The target is the ribosomal silencing factor RsfS from a Planctomycetota bacterium. Its site combines a short helical stretch with neighbouring strands and loops, and the binder is a nanobody.

Target sequence: MPDETPEPRRLNCSSRQLALYAAARMLDKGGEDVAVLALVPGTRIFDYIVLASGRSERQTTTLAAEVYHFCKRHQIPHRPVEGAQGWRVVDCFDVVVHAFTEEQRAYYDLDHLWSDAETLDLARELPLLPPVDDDEDTAG

Starting nanobody: EVQLVESGGGLVQAGGSLRLFCAASGFTLGDRAVAWLRQAPGKRREWVALIIGPTVTYYADSVKDRFTISRDNAKNTVSLQMNSLKPEDTAIYFCARTDKDRGLLWGQGTQVTVSS

The two are predicted to dock like this:
């Protein structure tokens, strides 16, 4: 009996690690005010939300594309990039990633929607991430 | 003055459907994020569904494929269509939105009771 097996994740990482990898990628592309929020365990809509600001609508698109490309390269389940001008979303199911211009981030104000979420300490946690074989985007 | 008002709750048999409404008063919802949460007796409040912008939606695993969140900007409302209801869906349902000055803006809640 055939089944609809979800695409397996090639990179073996937890949802927490995936959120941190996404944050690191956006920081590397000049993302500002990058935050990772962990939602309270139990019945919830996703496990982590990653928020980042871009200095322009173009940078916002670049930040989301970097995360999308990372997910695609490593066979991490994800949906197509969504959003509107100045706001882009990469839905990786347990981890959702939002990139905004500063104006759109203030408008949507997702930073405050999660009053009981844990804000991860990126300065402490990013150095602990296992290295990822990224093939270094041999774009050339 | 600035309020969210939930409505549409009631008593329904298992397998039935209800549609809840979250109406904004004193401000325009627009494309702002709006969440539905619920709280059963003796339990903590839990997230049920979230809509951000015109089309980005998220659902708790326990309600996925049974509940649908949508927005109607012409009516200044967000709604939650609840199908295939189960006794464990019994709770007070709240809608919530962020508010820069107040943190979160909550409604008073609407009771949903699902009998077997």
């Amino acid at each position: 009996m055939p089944d609809e097996t979800p695409e397996p994740r090639r990179l073996n990482c937890s949802s927490r690690q995936l959120a941190l990898y996404a944050a690191a990628r956006m920081l590397d592309k000049g993302g500002e005010d990058v935050a990772v929020l962990a939602l309270v365990p139990g019945t919830r809509i996703f496990d982590y939300i990653v928020l980042a600001s871009g200095r322009s609508e173009r940078q916002t698109t670049t930040l989301a594309a970097e995360v999308y490309h990372f997910c695609k390269r490593h066979q991490i389940p994800h949906r197509p990039v969504e959003g509107a001008q100045g706001w882009r979303v990469v839905d990786c199911f347990d981890v959702v990633v939002h990139a905004f211009t500063e104006e759109q981030r203030a408008y949507y104000d997702l930073d405050h929607l999660w009053s009981d979420a844990e804000t991860l300490d990126l300065a402490r946690e990013l150095p602990l991430l296992p290295p990822v074989d990224d093939d270094e985007d041999t774009a050339g | 003055e600035v309020q969210l008002v939930e409505s549409g709750g009631g008593l329904v048999q298992a397998g039935g459907s209800l549609r809840l409404f979250c109406a904004a008063s004193g401000f325009t919802l627009g494309d702002r994020a709006v969440a539905w949460l619920r709280q059963a007796p003796g339990k903590r409040r839990e997230w049920v569904a979230l809509i951000i912008g015109p089309t980005v939606t998220y659902y708790a695993d326990s309600v996925k494929d049974r509940f649908t969140i949508s927005r109607d900007n012409a009516k200044n409302t967000v709604s939650l269509q609840m199908n295939s209801l189960k006794p464990e869906d019994t709770a007070i349902y709240f809608c919530a939105r962020t508010d820069k000055d107040r943190g979160l803006l909550w409604g008073q809640g609407t009771q949903v009771t699902v009998s077997s």

Residues are numbered sequentially along each chain, not by an antibody scheme. Every structure and every effect on binding here is computed rather than measured. Swaps are always in the nanobody, and each variant is compared with the parent sequence, the best design so far.

Q: If Val56Ala is made in CDR2, would you predict a stronger or weaker binder?

A: Much weaker. Val56 rests against the target's Glu82 and Trp87, and with alanine the model finds no reliable binding arrangement. A lone methyl probably covers too little of the tryptophan ring.

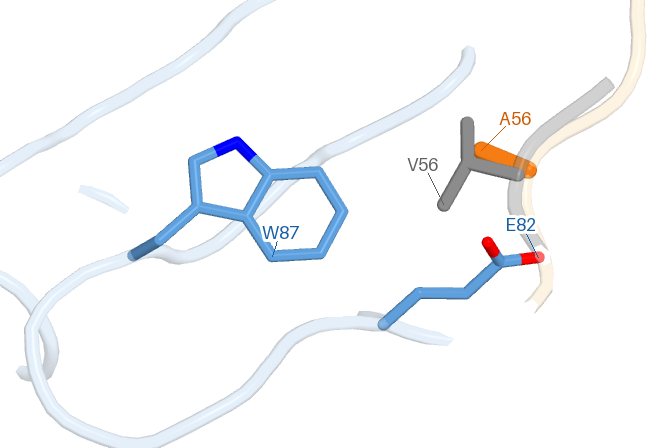
Val56Ala beside the target's Glu82 and Trp87, with the old side chain gray, the new one orange and target residues blue. In every panel, a dashed line is a polar contact in that particular model; the text follows the consensus of the predictions, so the two can differ.

Q: Does Leu104Glu, in CDR3, weaken the predicted interaction?

A: Yes, it does. Leucine lies against the target's Leu113, whereas glutamate hydrogen-bonds to the target's Ser115 instead. That bond apparently cannot repay the lost hydrophobic contact.

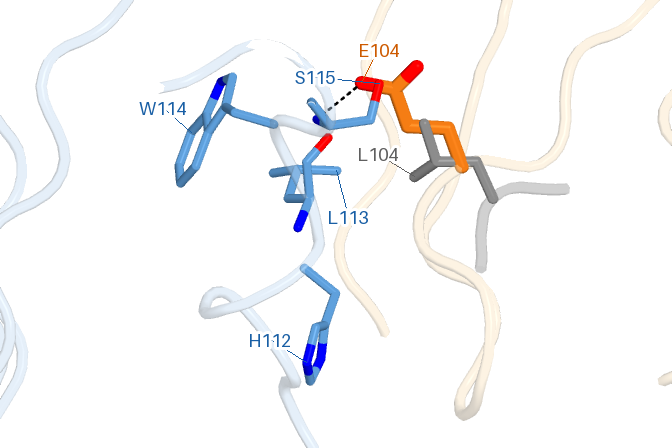
Leu104Glu near the target's Leu113 and Ser115.

Q: How is predicted binding affected by Gly53Pro with Tyr59Ile, both in CDR2?

A: Very negatively. Gly53 grazes the target's Trp87 and Tyr108, and Tyr59 its Arg44 and Ile45, but the variant has no convincing placement. Proline next to the nanobody's Pro54 may distort the loop, though either swap could be responsible.

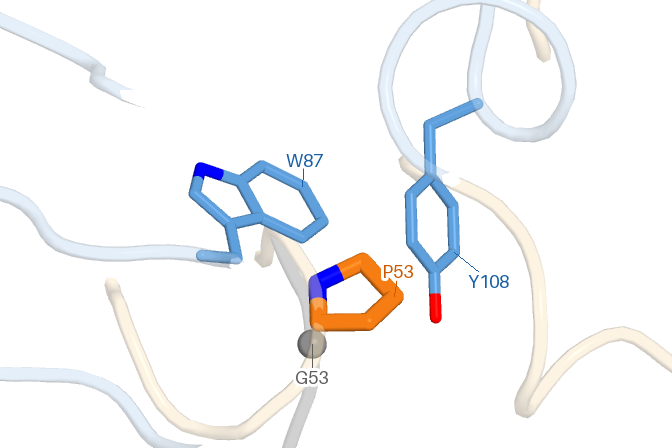
Gly53Pro near the target's Trp87 and Tyr108.

Q: Is Asp99Val, in CDR3, expected to make the binder stickier?

A: No, about equally sticky. Aspartate only brushes the target's Asp109, and valine makes no lasting contact, so this side chain seems to matter little. The parent sequence stays.

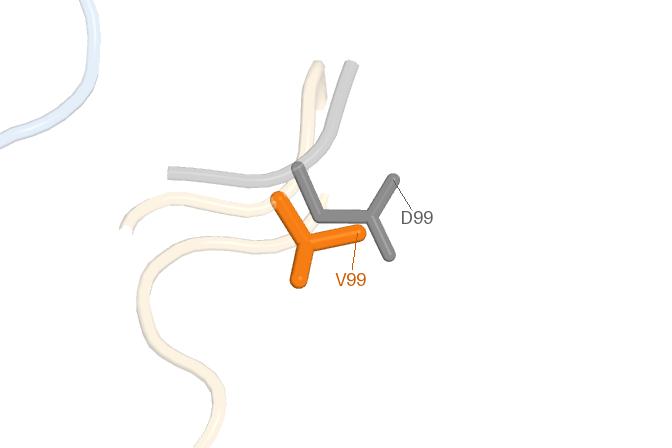
Asp99Val, with no target residue close enough to draw.

Q: Is the Gly103Ser variant predicted to hold onto the target as well as before?

A: Yes, and even better. Neither residue at this CDR3 position keeps contact with the target, but the neighbouring Arg102 now leans on the target's His112. Serine, less flexible than glycine, may steady the loop. The swap is carried forward.

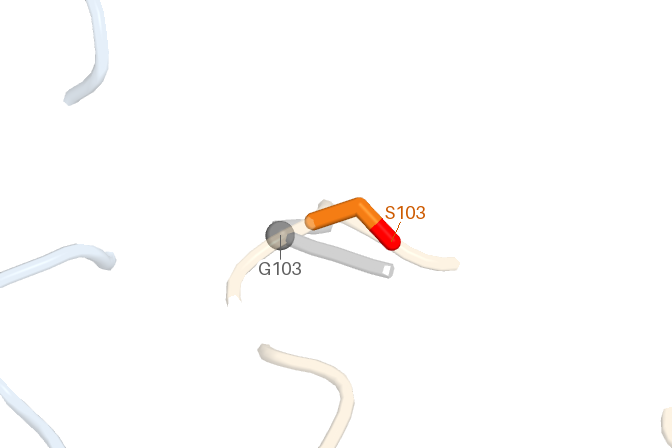
Gly103Ser, with no target residue within drawing range.

Q: With Ile52Phe in CDR2 and Leu104Thr in CDR3, would you predict a stronger or weaker binder?

A: Much weaker. Ile52 nestles among the target's Trp87, Tyr108 and Leu110, while Leu104 meets its Leu113. The variant cannot be placed with confidence. Phenylalanine may crowd the first spot, and threonine may be too short and polar for the second.

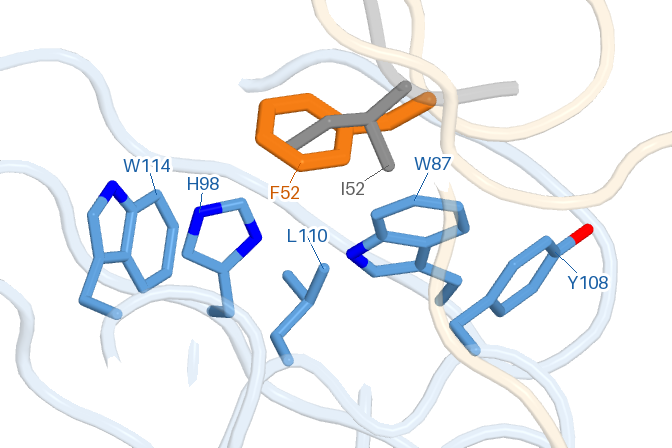
Ile52Phe among the target's Trp87, Tyr108 and Leu110.

Q: Does Ile52Phe, paired with Gly30Tyr in CDR1, weaken the modelled interaction?

A: Yes, severely, and no dependable complex emerges. Gly30 only skims the target's Tyr107. Two poor variants now share Phe52, which suggests the ring does not fit where isoleucine does, although it is never tested alone.

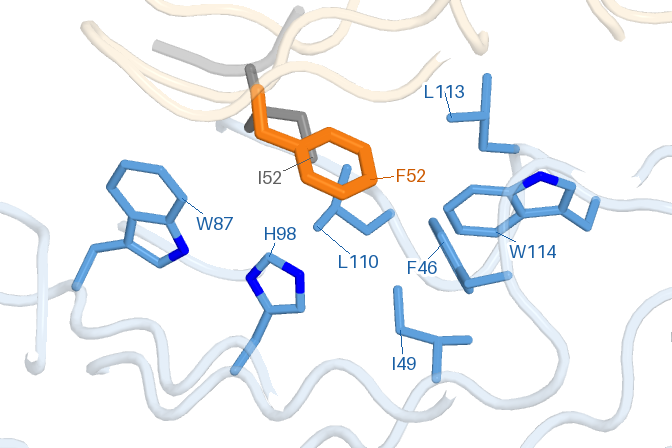
Ile52Phe with the target's Trp87, Leu110 and Trp114.

Q: How is predicted binding affected by Arg32Ala in CDR1 with Val56Asn?

A: Very negatively, leaving the binding geometry uncertain. In the parent sequence, Arg32 lies along the target's Tyr107, and Val56 touches its Trp87 and Val89. Alanine lacks arginine's reach and asparagine is polar, so both contacts could suffer.

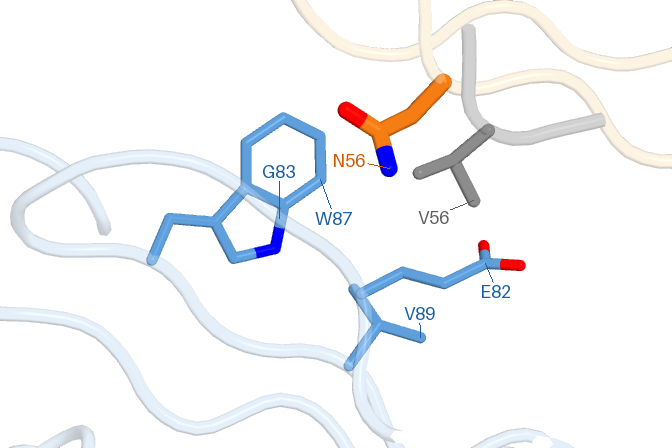
Val56Asn near the target's Trp87 and Val89.

Q: Are Ala33Arg in CDR1 and Pro54Ala in CDR2 expected to make the binder stickier?

A: No, far less sticky, with no trustworthy fit. Ala33 lightly touches the target's Tyr108, Leu110 and Leu113, and Pro54 grazes its Trp87. A long, charged arginine plausibly has no room against that hydrophobic surface, but the swaps are not separated.

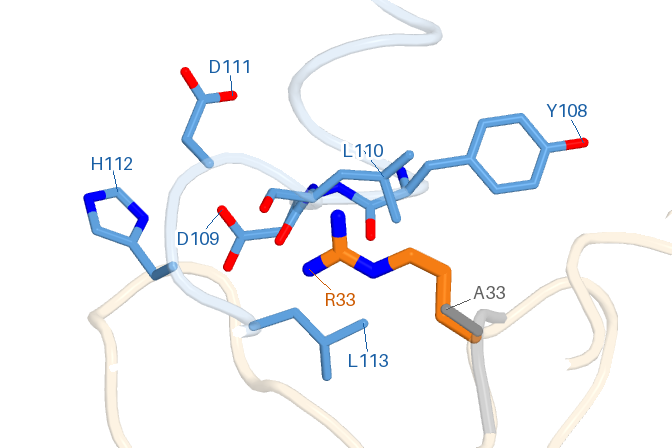
Ala33Arg, laid onto the parent sequence's pose, beside the target's Tyr108, Leu110 and Leu113.

Q: Is the variant with Leu50Asn and Val56Leu, both in CDR2, predicted to hold on as well as before?

A: No, much less well, and the model cannot settle its position. Leu50 covers the target's Leu113 and Trp114, a greasy patch ill suited to asparagine. Leucine at 56 stays hydrophobic but may be the wrong shape for the target's Trp87 and Val89.

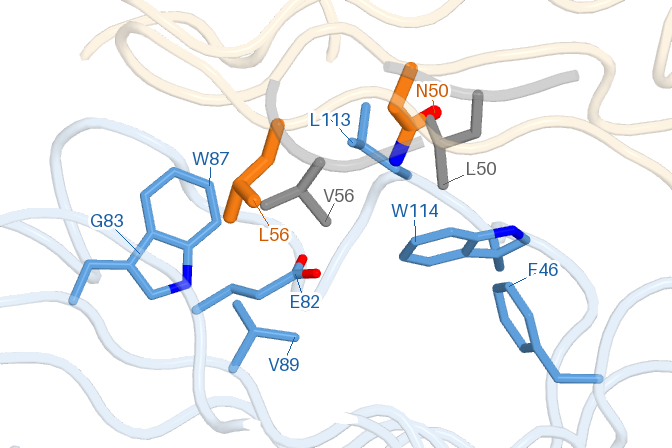
Val56Leu and Leu50Asn with the target's Trp87, Val89, Leu113 and Trp114.

Q: If Gly30Asp and the CDR3 swap Thr98Ser are made, would you predict a stronger or weaker binder?

A: Stronger. Thr98 presses against the target's Asp109 and Leu113. Serine keeps the leucine contact and hydrogen-bonds to Asp109, while Asp30 skims the target's Tyr107 as glycine does. The new bond is a plausible cause, though the swaps arrive together. Both join the parent sequence.

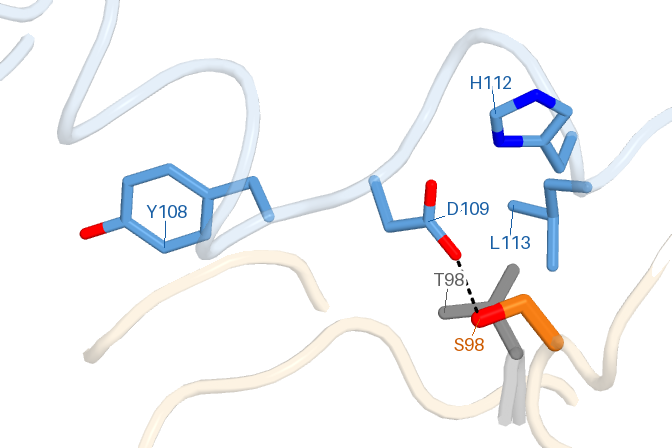
Thr98Ser beside the target's Asp109 and Leu113.

Q: Does Asp30Gly with Arg102Glu weaken the predicted interaction?

A: Yes. Arg102 contacts the target's His112 and hydrogen-bonds to its Thr119 and the backbone of its Ala117. Glutamate keeps only the histidine contact and cannot donate those bonds. Position 30 still skims the target's Tyr107, and Ser98 gains contact with its Asp109. The lost bonds may explain the decline, but removing Asp30 could contribute.

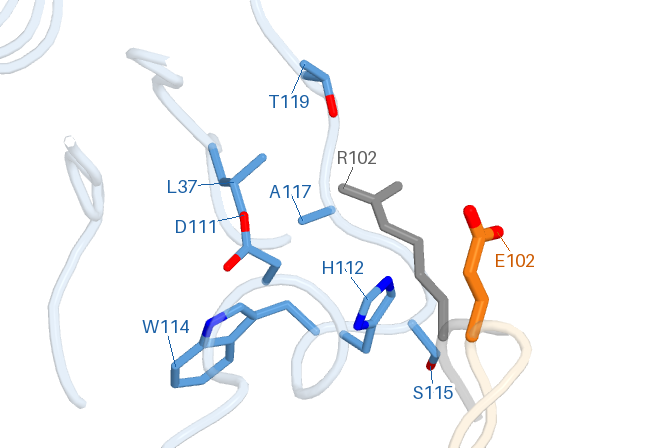
Arg102Glu near the target's His112, Ala117 and Thr119.

Q: How is predicted binding affected by Arg32Phe with Val56Gly?

A: Very negatively, with no credible docking. Arg32 only brushes the target's Tyr107 in this parent sequence, while Val56 sits against its Trp87. Glycine removes that side chain entirely, which fits the alanine result, although Phe32 may also play a part.

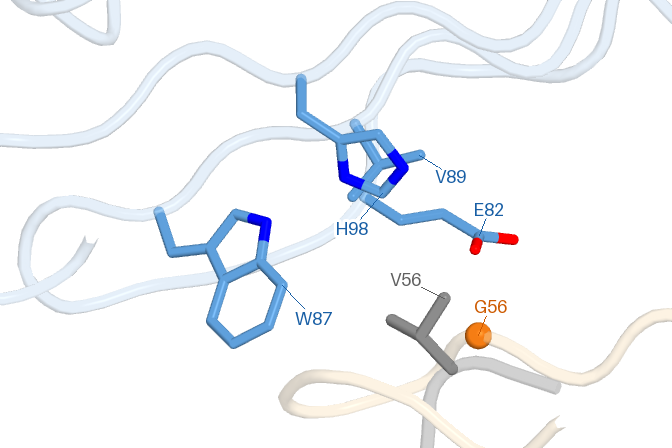
Val56Gly beside the target's Glu82 and Trp87.

Q: Are Pro54Glu and Tyr59Phe expected to make the binder stickier?

A: Yes, stickier. Glu54 gives up proline's faint contact with the target's Trp87. Phe59 grazes the target's Arg44 as well as the Ile45 that tyrosine reaches. These small shifts do not explain the gain. Both swaps are kept.

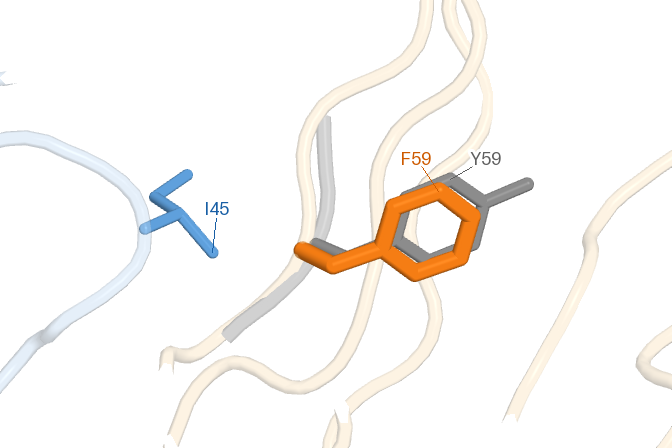
Tyr59Phe next to the target's Ile45.

Q: Is the Phe59Tyr variant predicted to hold on as well as before?

A: Yes, about as well. Tyrosine grazes the target's Ile45 but no longer its Arg44. Since restoring the hydroxyl changes little, the previous gain probably comes from Pro54Glu, perhaps through loop shape. The parent sequence keeps Phe59.

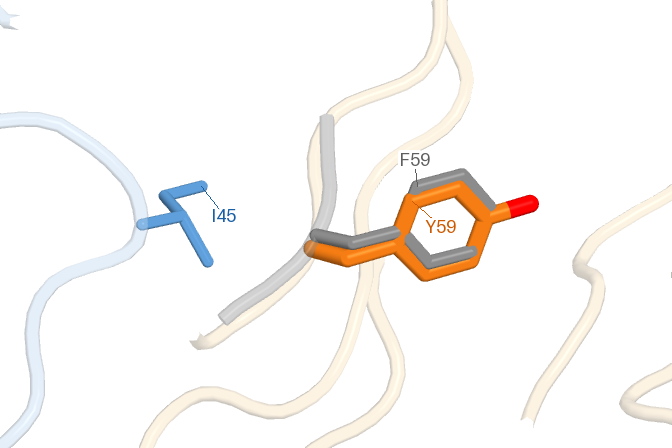
Phe59Tyr next to the target's Ile45.

The best design overall carries Gly30Asp, Pro54Glu, Tyr59Phe, Thr98Ser and Gly103Ser. It is predicted to bind far better than the start, with a confidently modelled interface.

Final nanobody: EVQLVESGGGLVQAGGSLRLFCAASGFTLDDRAVAWLRQAPGKRREWVALIIGETVTYFADSVKDRFTISRDNAKNTVSLQMNSLKPEDTAIYFCARSDKDRSLLWGQGTQVTVSS

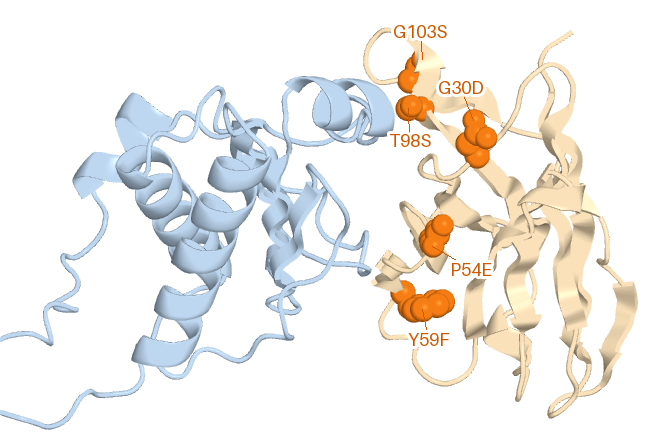
The final complex, with the target pale blue, the binder pale orange and side chains that differ from the start as orange spheres.

The predictions favor a closely fitted hydrophobic centre. The nanobody's Val56 and Ile52 cover the target's Trp87, while Leu50, Leu104 and the framework's Trp47 gather around its Leu113. Trp47 is never varied, nor are Tyr58 and Asp31, which hydrogen-bond to the target's His98 and to its Tyr107 and Tyr108, respectively.

Around that centre, the favored side chains are a small hydroxyl at 98 for the target's Asp109, arginine at 102 for its Ala117 backbone, serine at 103 and probably glutamate at 54. Position 99 tolerates aspartate or valine, and 59 takes phenylalanine or tyrosine.

The clearest things to avoid are shrinking Val56 and placing an acid at 104. Paired swaps also argue, less firmly, against bulk at 33 or 52, asparagine at 50, proline at 53, glutamate at 102 and replacing Arg32.